# Nanobody design against Escherichia coli deoxyguanosinetriphosphate triphosphohydrolase

Target sequence: MFSHPDVEQLELQGYRVISGLLEIYRPLLSLSLSDFTELVEKERVKRFPIESRLFHKLSTRHRLAYVEAVSKLPSDSPEFPLWEYYYRCRLLQDYISGMTDLYAWDEYRRLMAVEQ

Starting nanobody, numbered sequentially rather than by an antibody scheme: DVQLVESGGGLVQPGGSLRLSCAASGRTFEFRRMGWFRQAPGKAREFVVAINPVGDTYDAVSLEGRFTISRDNAKNTVYLQINSLRPEDTAVYYCASIPLFIPPNSISESSVRYWGQGTLVTVSS

A model of the two together, with the target as the first chain:
């Protein structure tokens, strides 16, 4: 079996970009339940500007899937914060895994340069 | 911040019907739980009905299903249909935005994140 060196290089770059995107988006997972749901409702919250910029990048479709899942949870359940956090993780996972290789590469480059 | 503007209030005879509208600003409307409260003269604001982003609704038990909420996400608008109007329904009606983590059974005036200005409904012969 012969593997072309340029193909192997592109695969390694793709892995590094996806891993980098997961690291960059991790601050959204660090927000409290109250702060993250405020961000969902307002799209932009002055006291956490980095998280607001990251959140604004998420597509409407992925945000709607998150909101739909959370809306169906019994909010008086003591397990509500755990299930909200699970769906928050799913939001990021689904958004990042849904990117094409070129889109993911462009997004990673923009996010690495966006802090001017 | 979100702005909520109610309309459709007025004078109606007992047994009549009225439809209130609430126009919301911004592009986050489709992610919000929306609701209606009312305040009769001399009383506290009380919860009437809410609708979540997926269309599920939650009524105050005492209203006997006479109040129906709906939403139109394309128009950023929530509606309240009030049927079989009674004099005790006379109140200022407020549109509200309510956080999703508030249990429906615990929705109260203190739960609300954004209020509208209110629209007056008067029911008298």
């Amino acid at each position: 079996m012969f593997s072309h060196p340029d193909v192997e290089q592109l695969e390694l770059q793709g892995y590094r970009v996806i891993s980098g995107l997961l690291e960059i988006y991790r601050p959204l997972l660090s927000l409290s339940l109250s702060d993250f749901t405020e961000l969902v409702e307002k799209e932009r919250v002055k006291r956490f500007p980095i998280e607001s910029r990251l959140f604004h990048k998420l597509s409407t479709r992925h945000r709607l899937a998150y909101v739909e899942a959370v809306s169906k949870l019994p909010s008086d359940s003591p397990e509500f914060p755990l299930w909200e956090y699970y769906y928050r993780c799913r939001l990021l996972q689904d958004y990042i895994s849904g990117m094409t290789d070129l889109y993911a590469w462009d997004e990673y480059r923009r996010l690495m340069a966006v802090e001017q | 911040d979100v702005q909520l503007v109610e309309s459709g209030g007025g004078l109606v005879q007992p047994g009549g019907s009225l439809r209130l509208s609430c126009a919301a600003s911004g592009r986050t409307f489709e992610f919000r739980r929306m609701g209606w409260f009312r305040q009769a003269p001399g009383k506290a604001r009380e919860f009437v009905v809410a609708i979540n982003p997926v269309g599920d609704t939650y009524d105050a038990v005492s209203l006997e299903g006479r109040f129906t909420i709906s939403r139109d996400n394309a128009k950023n608008t929530v509606y309240l249909q009030i049927n079989s109007l009674r004099p005790e329904d006379t109140a200022v009606y407020y549109c509200a935005s309510i956080p999703l983590f508030i249990p429906p059974n615990s929705i109260s005036e203190s739960s609300v994140r954004y209020w509208g200005q209110g629209t007056l409904v008067t029911v008298s012969s």

All structures and binding outcomes here are computed predictions, and none comes from a measurement.

## Trial 1: binder positions 28, 30 and 99

With asparagine in place of Thr28, threonine in place of Glu30 and asparagine in place of Pro99, the nanobody is predicted to bind far more weakly than the parent, meaning the best design so far.

In the parent's CDR1, Thr28 hydrogen-bonds to the backbone of target Glu41 and rests against target Glu41 and Glu43, while Glu30 lies on target Leu64. Pro99, in CDR3, only grazes target Glu41. The variant has no reliable pose, and the loss cannot be assigned to one replacement. The starting design remains the parent.

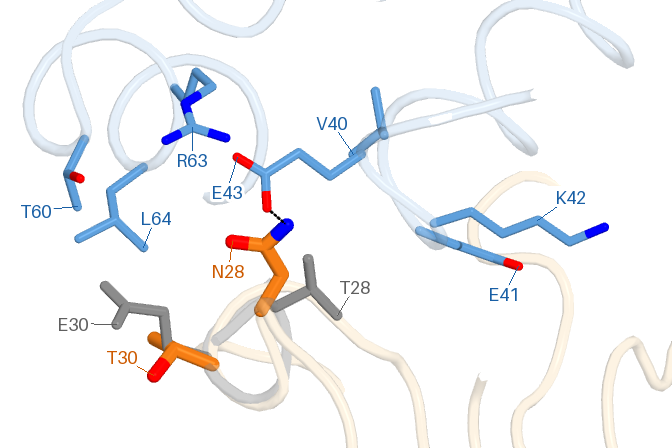
Asparagine in place of Thr28 and threonine in place of Glu30 near target Glu41, Glu43 and Leu64, with old side chains gray, new ones orange and target residues blue. Dashes in these pictures mark polar contacts in a single prediction; the discussion ignores those that don't recur across predictions.

## Trial 2: binder position 32

Alanine in place of Arg32 is predicted to boost binding.

This CDR1 arginine lies against target Glu41 and hydrogen-bonds to its backbone, whereas alanine hardly reaches it. The nanobody shifts: Thr28 trades its backbone hydrogen bond and packing for a different hydrogen bond to target Glu41, Arg27 settles against that glutamate, and Phe31 gains contact with target Thr37. Removing the long arginine may give its neighbours room to fit. Ala32 is carried forward.

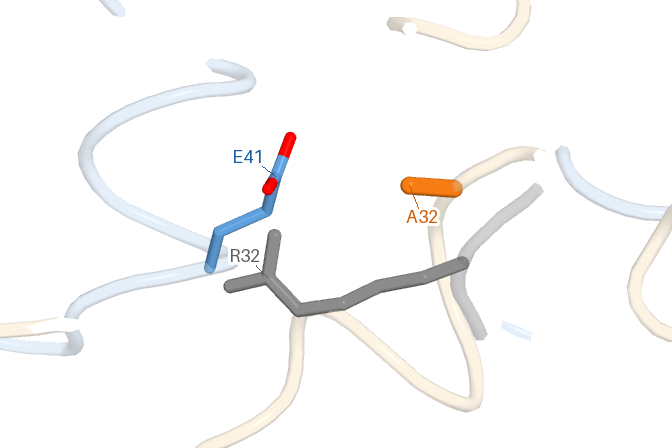
Alanine in place of Arg32 beside target Glu41, with the old binder laid onto the new pose.

## Trial 3: binder position 98

For leucine in place of Ile98, the predicted effect is strongly negative.

Neither side chain makes lasting contact with the target from this CDR3 position, yet the pose moves. Binder Phe31 picks up target Thr60, Arg63 and Leu64, while Arg27 loses its salt bridge to target Glu43 and Thr28 its hydrogen bond to target Glu41. Isoleucine branches closer to the backbone than leucine, so the effect may pass through loop shape. Ile98 stays.

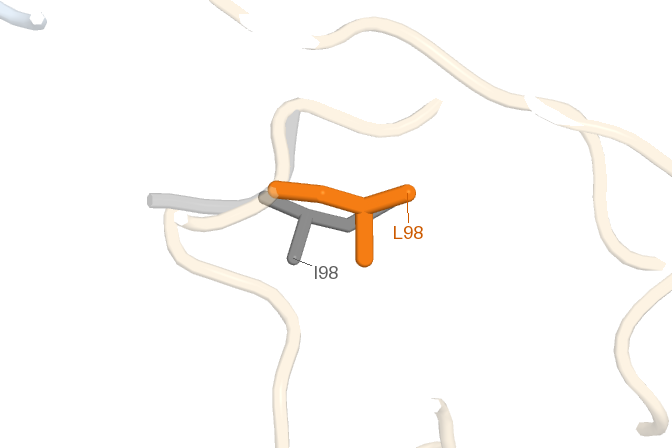
Leucine in place of Ile98, with the old binder laid onto the new pose and no target residue close enough to draw.

## Trial 4: binder positions 32, 98 and 99

This trial puts leucine in place of Ala32, leucine in place of Ile98 and arginine in place of Pro99. Predicted binding is greatly reduced.

Of the original residues, only Ala32 reaches the target, brushing its Glu41. No dependable pose emerges for the variant. Leu98 is already unfavorable alone and could account for the loss, so little can be concluded about the other two replacements. The parent is retained.

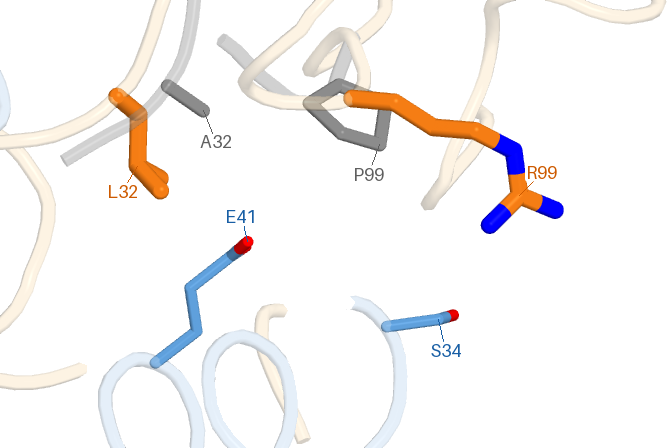
Leucine in place of Ala32 and arginine in place of Pro99 near target Ser34 and Glu41, laid onto the parent's pose.

## Trial 5: binder positions 28, 31 and 33

Phenylalanine in place of Thr28, valine in place of Phe31 and lysine in place of Arg33 are together predicted to diminish binding sharply.

All three lie in CDR1. The parent's Phe31 covers a largely nonpolar helical patch of target Thr37, Val40, Glu41, Tyr66, Val67 and Val70. The smaller valine keeps only Val40, Glu41 and Val67. Phe28 cannot make threonine's hydrogen bond to target Glu41, and Lys33 loses arginine's faint contact with target Ser75. The pose shifts and CDR2 gains contacts, which apparently do not compensate. None of the replacements is kept.

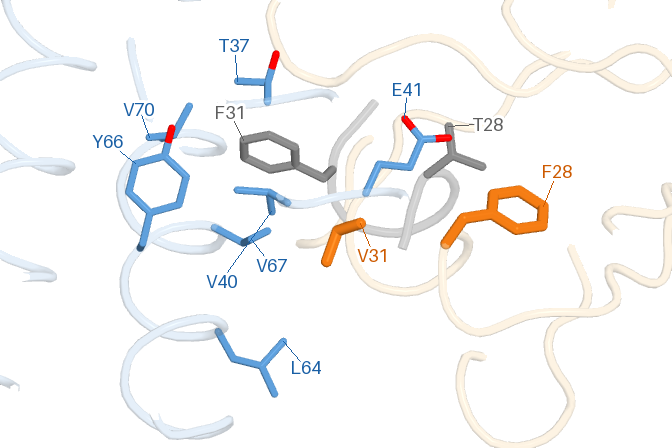
Valine in place of Phe31 and phenylalanine in place of Thr28, with target Thr37, Val40, Glu41, Tyr66, Val67 and Val70.

## Trial 6: binder position 104

The predicted effect of glycine in place of Pro104 is negative.

The CDR3 proline sits against Ser75 and Asp76 in a target loop, and glycine holds neither. The nanobody also moves, with Thr28 losing its hydrogen bond to target Glu41 and Phe31 leaving target Thr37 for Arg63 and Leu64. Proline's ring probably supplies both contact surface and a stiffness that glycine lacks. The parent keeps Pro104.

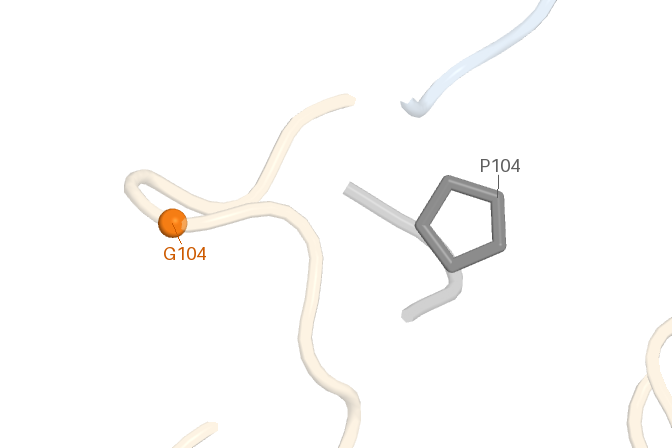
Glycine in place of Pro104, with the old binder laid onto the new pose and no target residue near enough to show.

## Trial 7: binder positions 31, 97 and 103

A variant with glutamine in place of Phe31, threonine in place of Ser97 and leucine in place of Pro103 is predicted to bind much more weakly.

It cannot be placed on the target with confidence. In the parent's CDR3, Ser97 just skims target Glu41 and Pro103 target Ser75, whereas Phe31 is packed extensively. A polar amide seems a poor match for the target's valines, although the CDR3 replacements may contribute too. The variant is dropped.

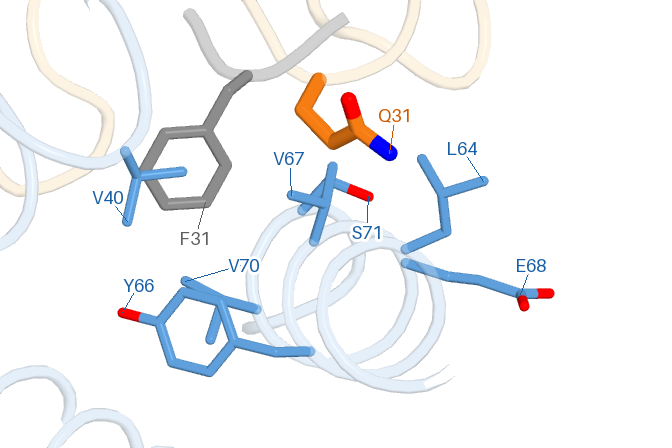
Glutamine in place of Phe31, laid onto the parent's pose among target Val40, Tyr66, Val67 and Val70.

## Trial 8: binder position 105

With arginine in place of Asn105, predicted binding is severely reduced.

The CDR3 asparagine has no persistent contact with the target, and the arginine variant yields no trustworthy pose. The contacts therefore do not explain the loss. The parent stands.

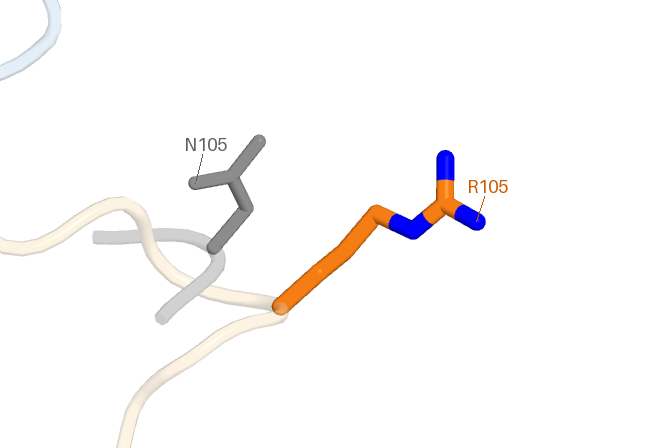
Arginine in place of Asn105, laid onto the parent's pose, with no target residue within drawing distance.

## Trial 9: binder positions 27, 33 and 104

Combining tyrosine in place of Arg27, valine in place of Arg33 and glutamate in place of Pro104 is predicted to diminish binding.

In CDR1, Arg27 forms a salt bridge with target Glu43, lies along target Val40 and Glu41, and shares a backbone hydrogen bond with Glu41. Tyrosine rests on target Glu41 and Lys42 but makes neither polar link. Val33 and Glu104 have no stable target contacts, and the pose shifts. Removing positive charge and adding negative charge plausibly suits this acidic surface poorly, though no replacement is isolated. All three are discarded.

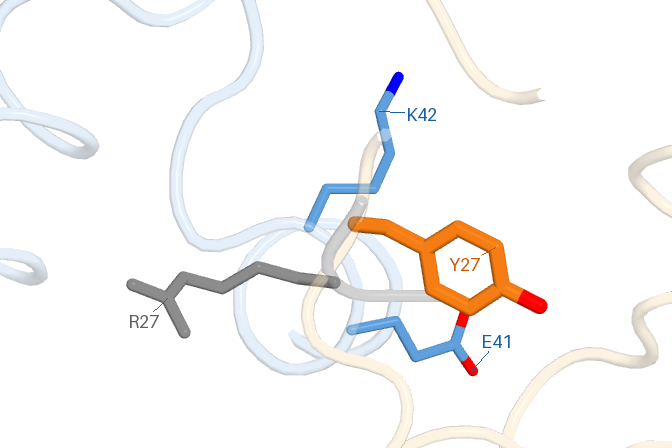
Tyrosine in place of Arg27 beside target Glu41 and Lys42, with the old binder laid onto the new pose.

## Trial 10: binder position 102

Alanine in place of Ile102 has a large negative predicted effect.

Ile102 does not consistently touch the target, yet shortening it leaves the complex without a credible pose. Its bulk may support the fold of CDR3, but the target contacts offer no explanation. Ile102 is retained.

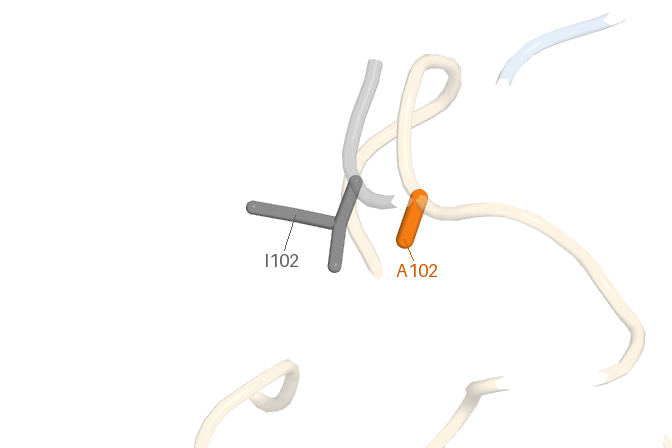
Alanine in place of Ile102, with no target residue close enough to draw.

## Trial 11: binder position 103

With asparagine in place of Pro103, the design is predicted to bind far more weakly.

Proline makes only glancing contact with target Ser75, while asparagine lies against target Asp76. Elsewhere, binder Pro53 and Val54 gain contacts, but Thr28 loses its hydrogen bond to target Glu41, Arg27 its packing there, and Phe31 its contact with target Thr37. Proline's restraint on the CDR3 backbone may be worth more than the added contacts. Pro103 stays.

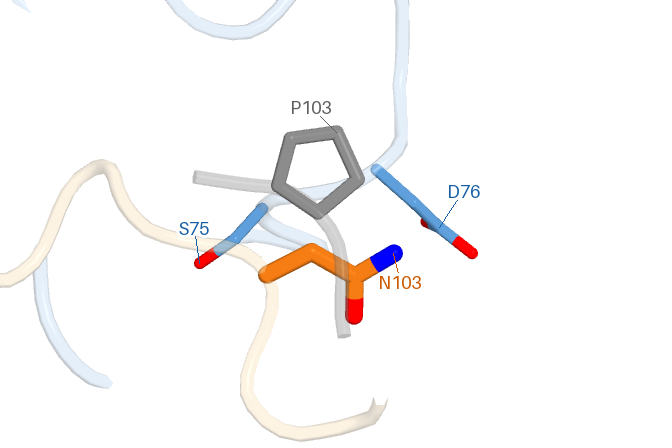
Asparagine in place of Pro103 next to target Ser75 and Asp76.

## Trial 12: binder position 53

Asparagine in place of Pro53 is predicted to diminish binding greatly.

The CDR2 proline rests on target Ser71, at the end of a helix. With asparagine, the pose becomes uncertain. A compact, rigid ring probably fits this surface and holds the loop better than a flexible polar residue. The replacement is not adopted.

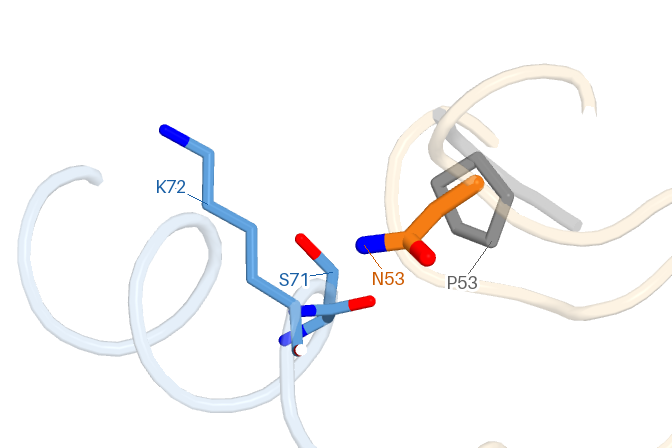
Asparagine in place of Pro53 near target Ser71 and Lys72, laid onto the parent's pose.

## Trial 13: binder position 34

With leucine in place of Met34, predicted binding is improved.

Neither residue makes sustained contact with the target, so the interface does not explain the gain. This position at the end of CDR1 usually points into a nanobody's core, where leucine may support the loop better. Leu34 joins Ala32 in the new parent.

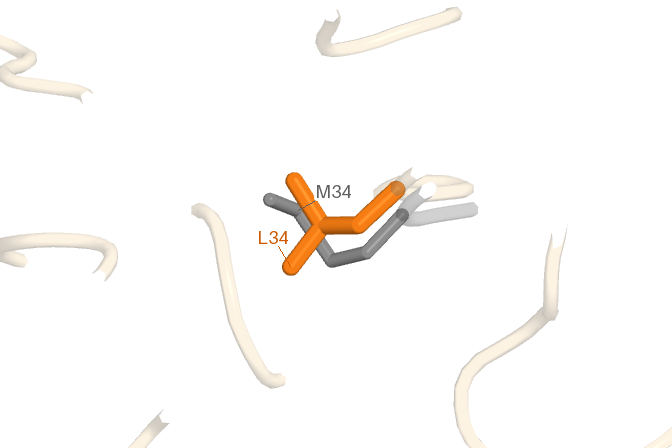
Leucine in place of Met34, with no target residue near enough to show.

## Trial 14: binder positions 28, 31 and 33

For leucine in place of Thr28, tyrosine in place of Phe31 and lysine in place of Arg33, the predicted effect is strongly negative.

Leu28 gives up the hydrogen bond to target Glu41, and Lys33 loses one that Arg33 makes to target Ser75 in this parent. Tyr31 keeps target Val40 and Val67 but leaves Thr37, Glu41, Tyr66 and Val70 for Arg63 and Leu64. Its hydroxyl may be awkward in the nonpolar patch, though the lost hydrogen bonds could matter as much. The parent carries on.

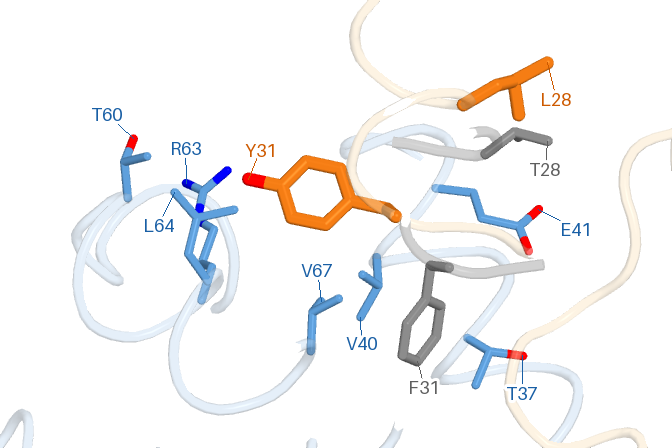
Tyrosine in place of Phe31 and leucine in place of Thr28, with target Thr37, Val40, Glu41, Arg63, Leu64 and Val67.

## Trial 15: binder positions 32, 99 and 105

With leucine in place of Ala32, arginine in place of Pro99 and arginine in place of Asn105, the nanobody is predicted to bind more tightly.

Leu32 packs against target Glu41, which alanine only brushes. Arg99 comes just within reach of that glutamate, and Arg105 forms a new salt bridge with target Asp76. As the pose shifts, CDR1 regains contacts of the starting design: Thr28 bonds to the backbone of target Glu41, Glu30 meets target Leu64, and Phe31 meets target Arg63.

The added positive charge suits the acidic surface, but no single replacement can take the credit. Arg105 alone is unfavorable in trial 8, as are Leu32 and Arg99 alongside Leu98 in trial 4. The gain seems to depend on the combination, and perhaps on Leu34. All three are carried forward.

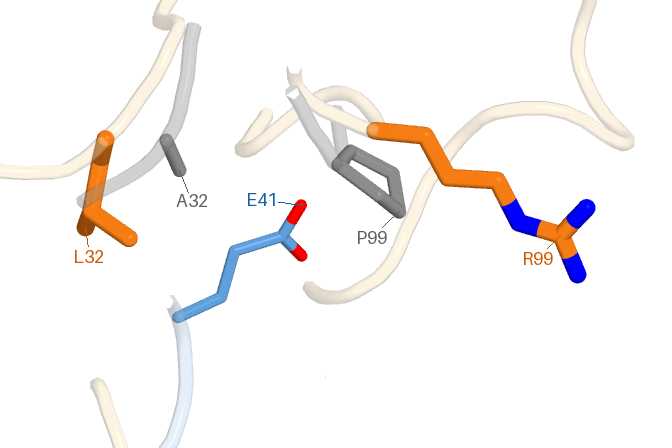
Leucine in place of Ala32 and arginine in place of Pro99 near target Glu41, with the old binder laid onto the new pose.

## Trial 16: binder position 104

On this parent, glycine in place of Pro104 leaves predicted binding greatly reduced.

Here proline only grazes target Ser75, and glycine loses even that. Further away, binder Arg113 loses its salt bridge to target Glu38, and Val54 its contact with target Ser71. So large a penalty for so light a contact suggests that the proline mainly shapes CDR3. Pro104 is kept.

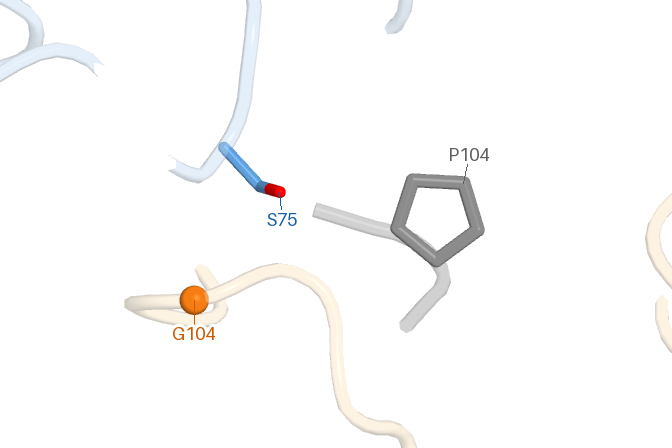
Glycine in place of Pro104 near target Ser75, with the old binder laid onto the new pose.

## The resulting design

The best design comes from trial 15. Relative to the start, it has leucine in place of Arg32 and of Met34, and arginine in place of Pro99 and of Asn105. It is predicted to bind far more tightly than the starting nanobody, with moderate confidence in the modelled interface.

Final sequence: DVQLVESGGGLVQPGGSLRLSCAASGRTFEFLRLGWFRQAPGKAREFVVAINPVGDTYDAVSLEGRFTISRDNAKNTVYLQINSLRPEDTAVYYCASIRLFIPPRSISESSVRYWGQGTLVTVSS

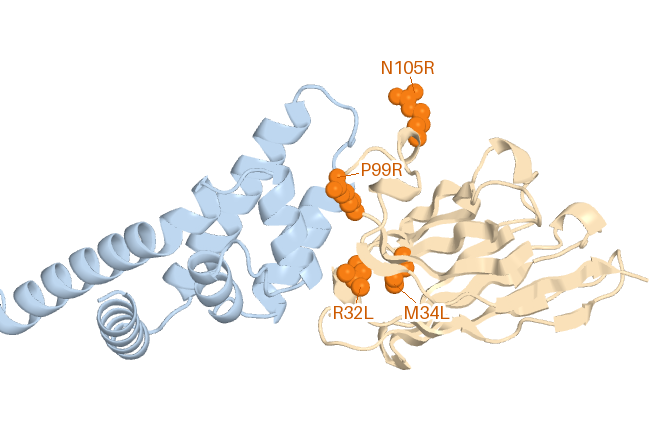
The whole final complex, with the target pale blue, the binder pale orange and the side chains that differ from the start as orange spheres.

## What this target wants from a binder

The predictions favor positive side chains facing the target's acidic residues. Binder Arg27 pairs with target Glu43, Arg105 with target Asp76, and Arg113 with target Glu38 and Glu41. Placement matters, since arginine at 32 is better removed and arginine at 105 is favored only alongside other replacements. Target Glu41 is the hub, taking hydrogen bonds from the small polar Thr28 and the backbone of Leu100, and packing from Leu32.

The target's helices favor nonpolar partners. In the final model, binder Phe101 covers target Thr37, Tyr66, Val70 and Phe80, and Phe31 lies on target Arg63 and Leu64. Binder Pro53 and Val54 meet target Val67, Glu68 and Ser71. Positions 100, 101 and 113 are never varied, so their roles rest on modelled contacts alone.

Behind the interface, the predictions favor leucine at binder position 34, isoleucine at 98 and 102, and proline at 103 and 104. They argue against loosening CDR3 or replacing Pro53 with asparagine, and against altering Thr28 or Phe31, although those two are only ever replaced in combinations. Even a residue that scarcely meets the target can be costly to change, probably because it positions those that do.